Target, a ClpS adaptor protein core domain from an unclassified Acidobacteriota bacterium: MAGTTLDTDIDRSAKDDLSKLYHVIILNDDDHTFEYVIEMLQAIFGLPYATALAHTVEADSTGSSIVFTTTLKEAEHKRDQIHAYGPDWRLPHSRGSVAALVERAK

Starting binder, a nanobody (VHH) of 117 residues: EVQLVESGGGLVQPGRSLTLSCAASGSTFISYFMGWYRQAPGKQRELVAAIAGSGTTYADSVKGRFTISRDNAKNSIYLQMNSLRPEDTALYYCARRLGLNGGGDYWGQGTQVTVSS

The two are predicted to dock like this:
């Protein structure tokens, strides 16, 4: 790219590519059991049990956990999968999925 | 209902070991998240180690020194604490947790661990 008289358009296109990473973040709540969150993380992200357990504990202890970091479109797809996972059958008051956010990584 | 009773705390010198025990009465531990938590004076209670399903996790400050284990026949969990440091001084609690943010949890009374010369 020849230094690029208006290289911001090209760089903005590159900014939408693989050089920019985004976090998928789960939020804690009282609507889901530890087992639900662990199972959900394994199903959606393929995480080992110990890794899913660690994220679940972090969300419980601190309010949130970064569970995956990837490109914007994949992060949004994963967030949508979390939101589609549904209520926790173990809890009669559970009304839906765990809440998730996508945020740009630094 | 479920009662959790911790034991095994005490005063020890730095570098020594202790084993904490938590015995449950009532229901079994099956499929429940069980954890050891600690609270030092002036600090918030923090998770030390947890055991659930088929896995364990540890606070960074205790990894490699502490080991959580479960004995289903005795309806108990344990915390093996090696290479104890003064900063491990705290009241240690056993807990059975159901879900995030604490609904349906059971807590023991705590056992004091003091690491001092």
């Amino acid at each position: 790219m020849a230094g690029t008289t208006l290289d911001t358009d090209i760089d903005r296109s590159a900014k939408d590519d693989l050089s920019k990473l985004y976090h998928v973040i789960i939020l804690n709540d009282d609507d889901h059991t530890f087992e639900y969150v662990i199972e959900m993380l394994q199903a959606i992200f393929g995480l080992p049990y110990a890794t899913a357990l660690a994220h679940t504990v972090e969300a419980d202890s601190t309010g949130s956990s970064i569970v995956f970091t990837t490109t914007l479109k994949e992060a949004e797809h994963k967030r949508d999968q979390i939101h589609a996972y549904g209520p926790d059958w173990r809890l009669p008051h559970s009304r839906g999925s765990v809440a998730a956010l996508v945020e740009r990584a630094k | 209902e479920v009662q959790l009773v911790e034991s095994g705390g005490g005063l020890v010198q730095p570098g020594r070991s202790l084993t904490l025990s938590c015995a449950a009465s009532g229901s079994t531990f099956i499929s429940y998240f069980m954890g050891w938590y600690r609270q030092a004076p002036g600090k918030q209670r923090e998770l030390v180690a947890a055991i659930a399903g088929s896995g364990t996790t540890y606070a960074d400050s205790v990894k490699g020194r502490f080991t959580i284990s479960r004995d289903n026949a005795k309806n108990s969990i344990y915390l093996q604490m090696n290479s104890l440091r003064p900063e491990d001084t705290a009241l240690y609690y056993c807990a059975r947790r159901l879900g995030l943010n604490g609904g349906g949890d059971y807590w023991g009374q705590g056992t004091q661990v003091t690491v001092s010369s």

The site on the target has a helical part, with hydrophobic Phe34, Val37, Ile38, Leu53 and Val57 alongside Tyr49 and acidic Glu35 and Asp60. Loops supply a polar stretch (Asn28, Asp29, Asp30, His32 and Thr33) and Leu91. Numbering is sequential along each chain and follows no antibody scheme.

The starting nanobody meets the helices with Phe33 in CDR1, framework Leu47 and its CDR2 loop. CDR3 spans the polar stretch and target Phe34, with binder Arg97 forming a salt bridge to target Asp60. All structures and binding outcomes here are computed, and none comes from a measurement. Each mutant is built on and compared with the baseline, the best design up to that point.

## G103L

G103L in CDR3 increases predicted affinity. Glycine has no steady contact with the target, whereas leucine reaches target Leu91. Pairing two aliphatic side chains plausibly shields both from water and extends the interface. This mutant becomes the baseline.

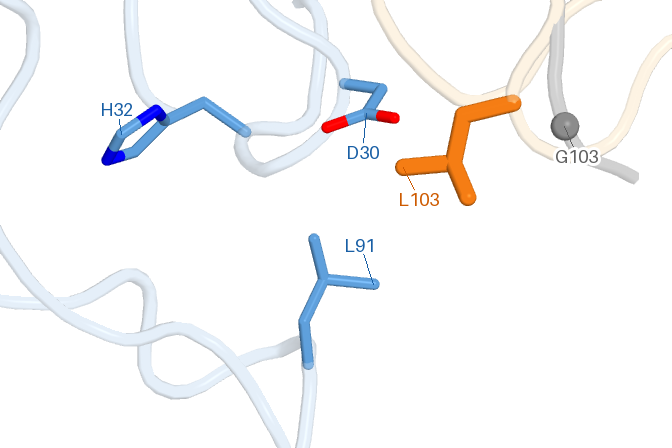
G103L near target Asp30, His32 and Leu91, with the old residue in gray, the new side chain in orange and target residues in blue. The close-ups each come from a single predicted structure, whose polar contacts are dashed; only those that persist from model to model count as bonds in the text.

## L100H

The CDR3 mutant L100H ranks lower and is set aside. Leucine lies against target Asp29, Phe34, Val37 and Asp60 and forms a main-chain hydrogen bond with His32. Histidine hydrogen bonds to Asn28 and Asp60 but gives up Val37 and His32. Binder Asn101 also loses its bond to target Asp60, and binder Leu103 leaves Leu91. The new polar contacts apparently do not repay these losses.

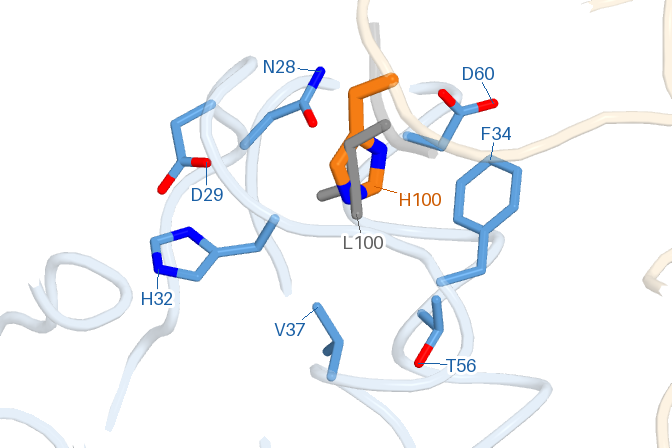
L100H among target Asn28, His32, Phe34, Val37 and Asp60.

## G99A

G99A is predicted to be harmless but brings no gain, so glycine stays. This CDR3 residue only grazes target His32, Thr33 and Phe34, and alanine does much the same while also brushing Leu91. Binder Leu103 loses its packing on Leu91, with no evident net cost. There seems to be room for a methyl group.

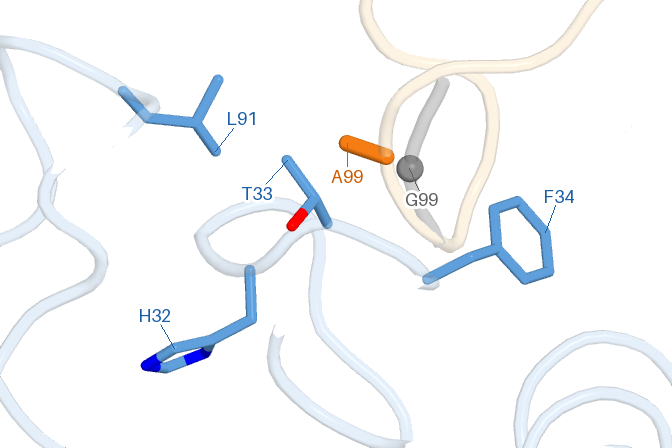
G99A beside target His32, Thr33, Phe34 and Leu91.

## A52M/N101G

A52M/N101G comes out far ahead in the prediction, and both substitutions enter the baseline. In CDR2, Ala52 packs only against target Leu53. Methionine also reaches Phe34, Glu35 and Ile38, and its backbone bonds to Tyr49, while binder Gly53 loses its own bond to that tyrosine.

In CDR3, Gly101 trades asparagine's packing on target Asp30 for a main-chain hydrogen bond with Asp29, and keeps the bond to Asp60. Methionine may fill hydrophobic space on the helices while glycine lets the loop fit more closely, but this mutant cannot separate the two effects.

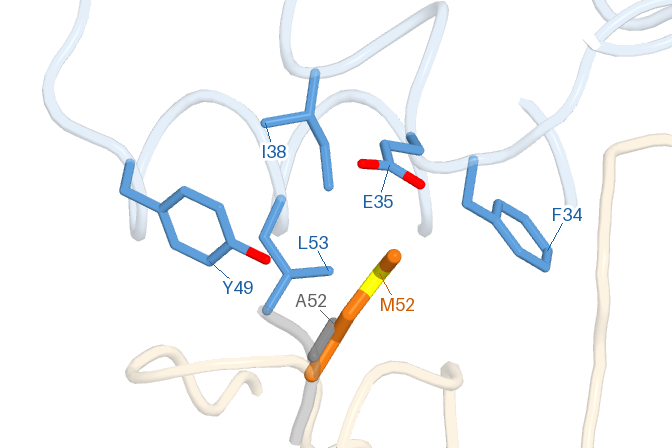
A52M with target Phe34, Glu35, Ile38, Tyr49 and Leu53.

## G55S/L98N

Predicted affinity decreases sharply with G55S/L98N, and neither substitution is kept. Ser55 in CDR2 rests on target Tyr49 and Ala50, where glycine only skimmed Tyr49 and Leu53. Asn98 in CDR3 retains the main-chain bond to target Phe34 but lacks leucine's packing against Thr33. The cost could come from that lost nonpolar contact, from restricting a flexible glycine position, or both.

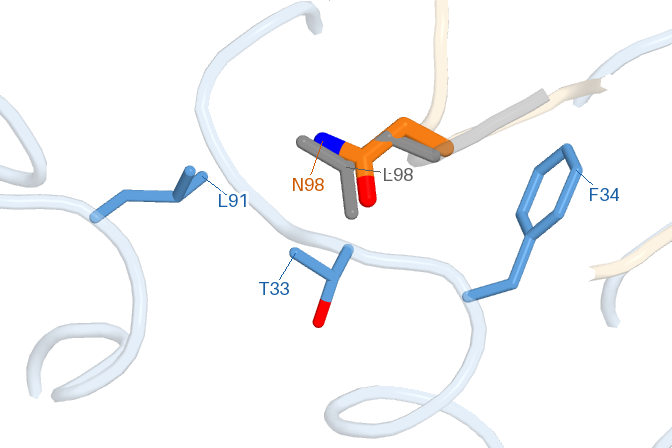
L98N next to target Thr33, Phe34 and Leu91.

## F33L

The CDR1 mutant F33L is expected to be a stronger binder and becomes the baseline. Phenylalanine touches target Phe34, Leu53 and Val57, whereas leucine keeps only Phe34. Nearby, binder Ser31 gains a hydrogen bond to target Glu35. The reduced packing does not itself explain the gain, though a smaller side chain may let CDR1 settle into a better position.

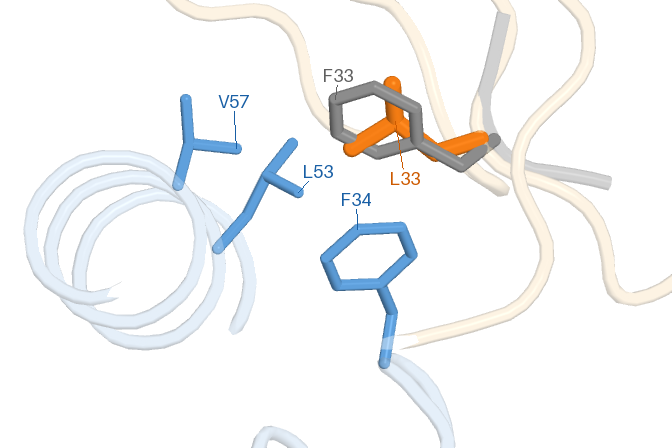
F33L facing target Phe34, Leu53 and Val57.

## L33G/T57D

L33G/T57D ranks far lower and is dropped. In the baseline, Leu33 contacts target Phe34, and Thr57 in CDR2 sits on target Ala54 and Val57. The mutant cannot be placed reliably on the target, so its contacts are unknown. Removing a hydrophobic side chain and putting a charge against a nonpolar surface are both plausible causes.

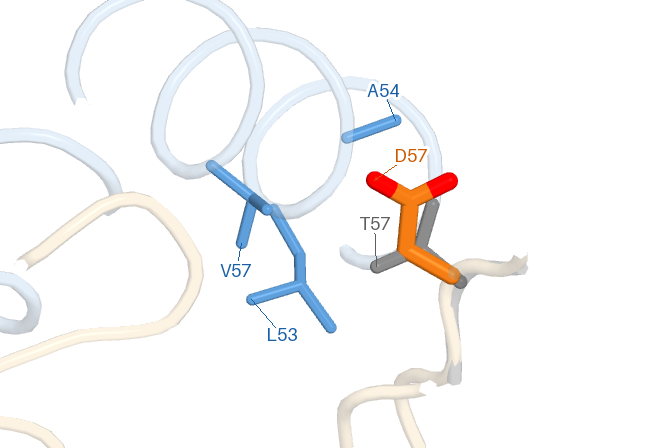
T57D near target Leu53, Ala54 and Val57, with the mutant superimposed on the baseline's pose.

## L100F

With L100F, predicted affinity is essentially unchanged, and leucine remains. The ring keeps leucine's contacts and adds target Asn28, Thr56 and Ala59, but the backbone of binder Gly101 no longer bonds to target Asp60. The pocket appears to accept a larger hydrophobic group, with the extra packing perhaps offset by the lost bond.

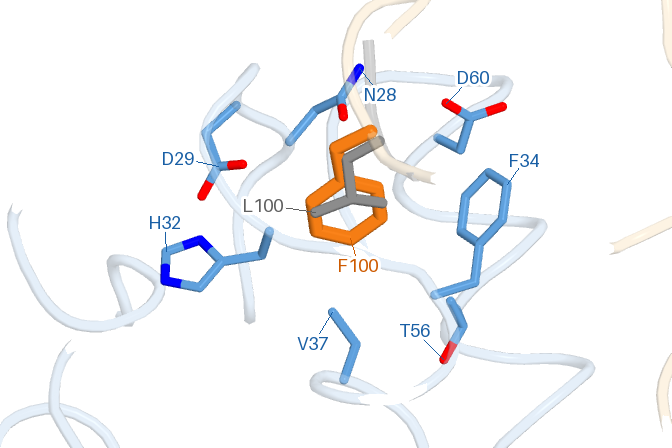
L100F among target Asn28, Phe34, Val37, Thr56 and Asp60.

## T56M

T56M in CDR2 ranks about level with the baseline and is not carried forward. Threonine and methionine alike make only glancing contact with target Leu53. A longer hydrophobic side chain probably offers little at a position where it finds no surface to cover.

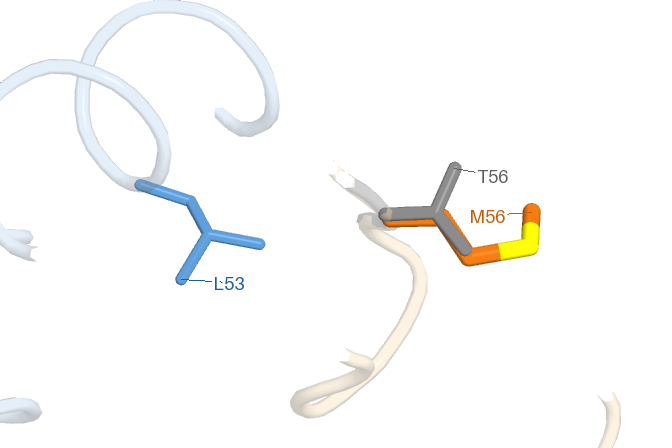
T56M beside target Leu53.

## L98G

L98G is predicted to be harmful, so Leu98 stays. The main-chain hydrogen bond to target Phe34 survives, but packing against Thr33 disappears with the side chain. As a single substitution, this suggests that leucine contributes in its own right, by covering the threonine or by keeping CDR3 less flexible than glycine would.

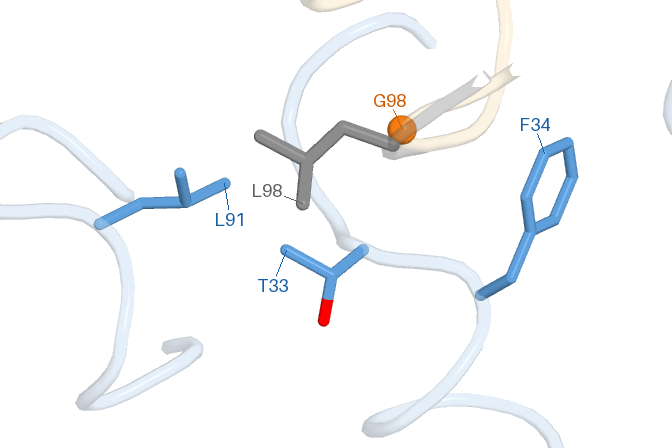
L98G with target Thr33, Phe34 and Leu91.

## G53Q/L98T

The double mutant G53Q/L98T comes out behind in the prediction and is discarded. Gln53 in CDR2 leans on target Tyr49, which glycine hardly reaches. Thr98 holds the main-chain bond to target Phe34 but loses Thr33, as asparagine and glycine do. That shared loss makes position 98 a likely contributor, although an effect of Gln53 cannot be excluded.

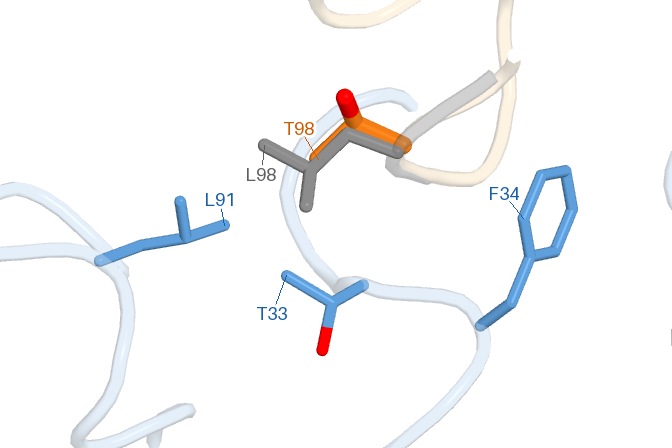
L98T near target Thr33, Phe34 and Leu91.

## L100I/G102K

L100I/G102K makes little difference to the prediction, and the baseline stands. Isoleucine preserves leucine's contacts and adds packing on target Asn28 and His32. Gly102 only brushes target Asp60, whereas Lys102 bonds to Asp30 through its backbone, forming no salt bridge despite the nearby acids. Binder Leu103 also picks up target Thr33. These added contacts do not translate into a higher rank.

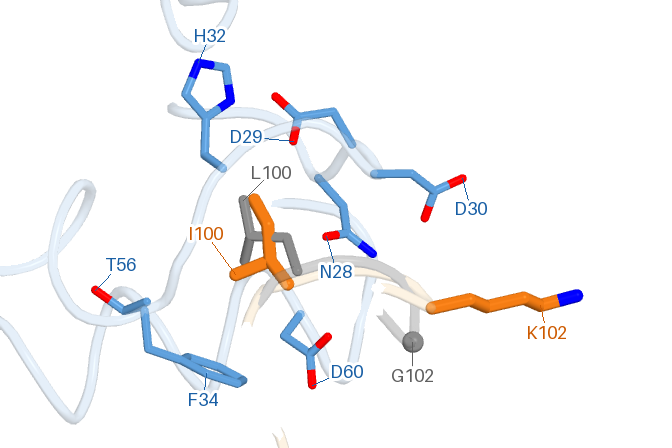
L100I/G102K with target Asn28, Asp29, Asp30, His32, Phe34 and Asp60.

## L100H on the current baseline

L100H, now in the presence of Leu33, Met52 and Gly101, is expected to give a weaker binder and is not kept. This time histidine retains target Val37 and the His32 bond, hydrogen bonds to Asn28 and the backbone of Thr56, and loses Asp29. Histidine thus falls behind with two different sets of contacts, while phenylalanine is tolerated. A reasonable inference is that burying a polar ring here costs more than its hydrogen bonds return.

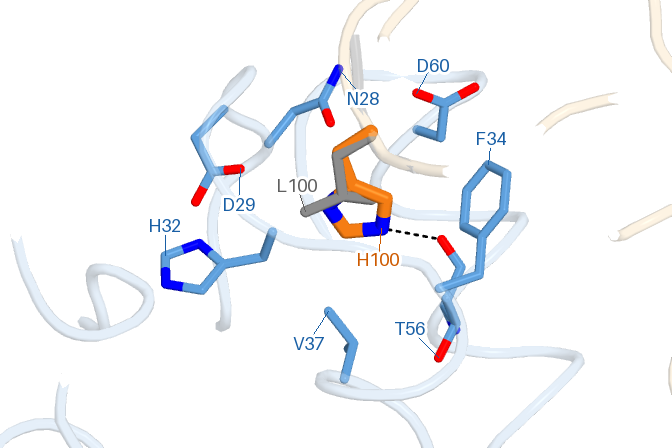
L100H among target Asn28, Asp29, His32, Val37 and Thr56.

## R97V

R97V in CDR3 decreases predicted affinity, and arginine is retained. Both side chains lie against target Phe34, but the short, uncharged valine cannot form the salt bridge to Asp60. Since the packing persists, the missing charge pair is the likeliest explanation.

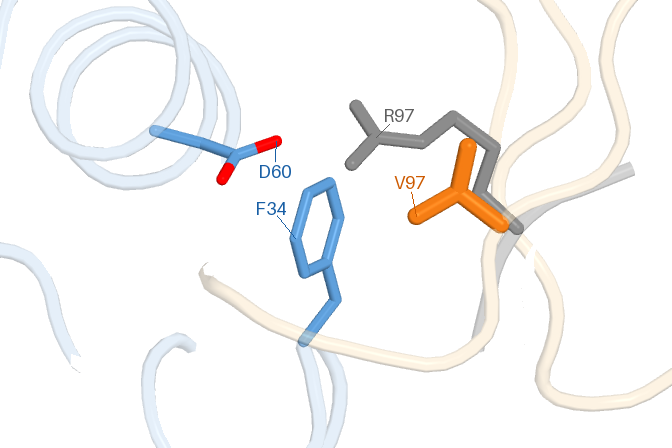
R97V with target Phe34 and Asp60.

## M52S

M52S ranks lower, leaving methionine in place. Serine keeps target Leu53 and the backbone bond to Tyr49, and adds another hydrogen bond to that tyrosine, as does binder Gly53. It is too short to reach target Phe34, Glu35 or Ile38. Methionine's broad packing on the helices seems to be worth more than these polar contacts.

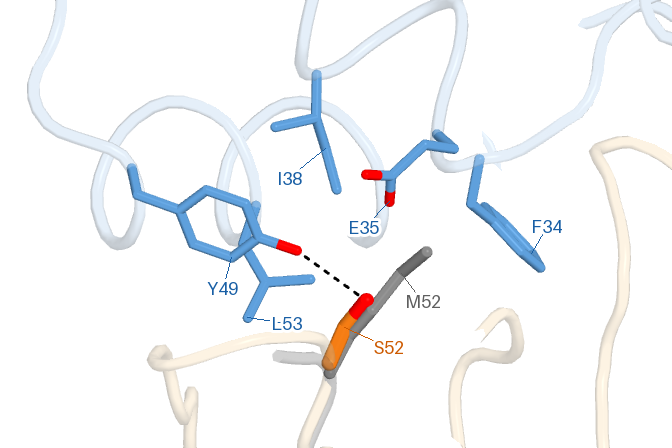
M52S facing target Phe34, Glu35, Ile38, Tyr49 and Leu53.

## G99N

The prediction puts G99N behind the baseline, and it is not adopted. Asparagine packs against target Thr33 and Leu91, in place of glycine's light contacts. Meanwhile binder Leu100 loses target Asp29 and Asp60, and binder Leu103 loses Leu91. The new side chain appears to gain its contacts at the expense of its CDR3 neighbours.

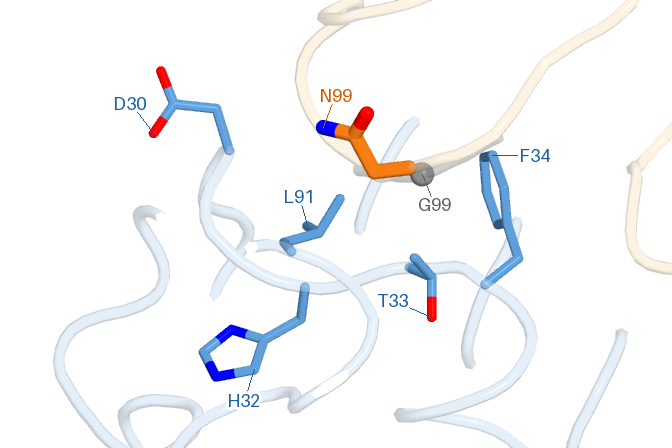
G99N near target His32, Thr33, Phe34 and Leu91.

## G99Y

G99Y is expected to be a much weaker binder, so the baseline is unchanged. Unlike glycine, tyrosine spreads across target Asp30, Thr33 and Leu91. Binder Leu100 again comes away from Asp29 and Asp60, and the bond from binder Ser31 to target Glu35 is lost as well. The bulky ring may disturb the fit as far away as CDR1.

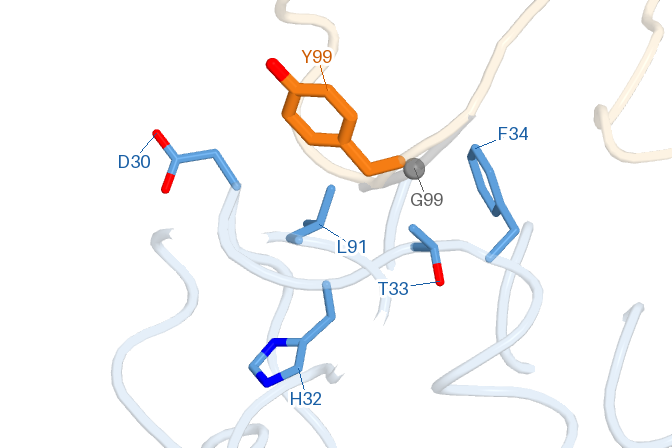
G99Y beside target Asp30, Thr33 and Leu91.

## G99L

Predicted affinity decreases with G99L, and glycine is kept. Leucine gains target Thr33 and Leu91, with the same losses at binder Leu100 and Leu103 that accompany asparagine. Because polar and nonpolar side chains behave alike while alanine is tolerated, size is probably the limit at this position.

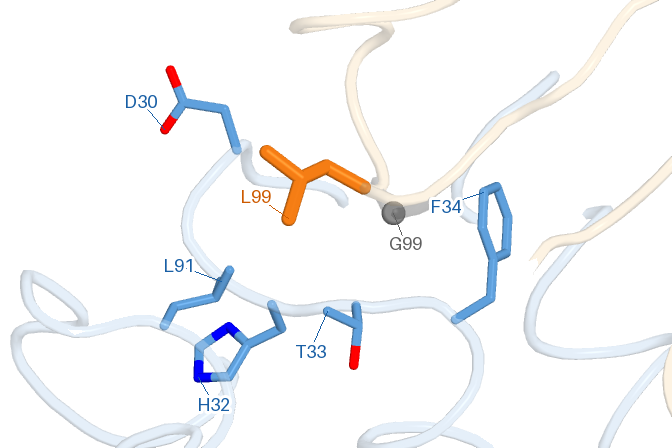
G99L with target His32, Thr33, Phe34 and Leu91.

## The design and its interface

The best design overall carries F33L/A52M/N101G/G103L. It ranks far higher than the starting nanobody, and its interface is predicted with confidence.

Its sequence: EVQLVESGGGLVQPGRSLTLSCAASGSTFISYLMGWYRQAPGKQRELVAAIMGSGTTYADSVKGRFTISRDNAKNSIYLQMNSLRPEDTALYYCARRLGLGGLGDYWGQGTQVTVSS

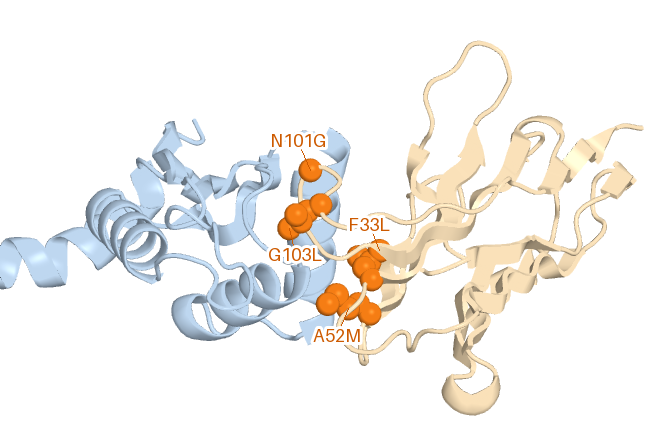
The whole complex, with the target in pale blue, the binder in pale orange and side chains that differ from the start as orange spheres.

On the target's helices, the predictions favor well-fitted hydrophobic side chains. Binder position 52 suits a long, flexible methionine reaching target Phe34, Ile38 and Leu53, while position 33 does better with leucine than phenylalanine. Target Phe34 is the hub, contacted by binder Leu33, Met52, Arg97, Leu98 and Leu100. Binder Leu47 and Thr57 cover target Val57, and binder Ser31 bonds to Glu35, though none of these three is tested alone.

In CDR3, the predictions favor arginine at 97 to pair with target Asp60, leucine at 98 against Thr33 and leucine at 103 toward Leu91. Position 100 prefers a hydrophobic residue: leucine and phenylalanine do about equally well, as does isoleucine in the company of Lys102. Position 99 should be glycine or alanine. The backbones of binder residues 98, 100 and 101 tie the loop to target Phe34, His32 and Asp29, although the support for Gly101 comes only together with Met52.

The changes to avoid, according to the predictions, are bulk at 99, histidine at 100, loss of the charge at 97, and small or polar replacements at 52 and 98. Glycine at 33 combined with aspartate at 57 is also strongly disfavored. Extra contacts alone are a poor guide on this target, especially when they displace those that neighbouring residues already make.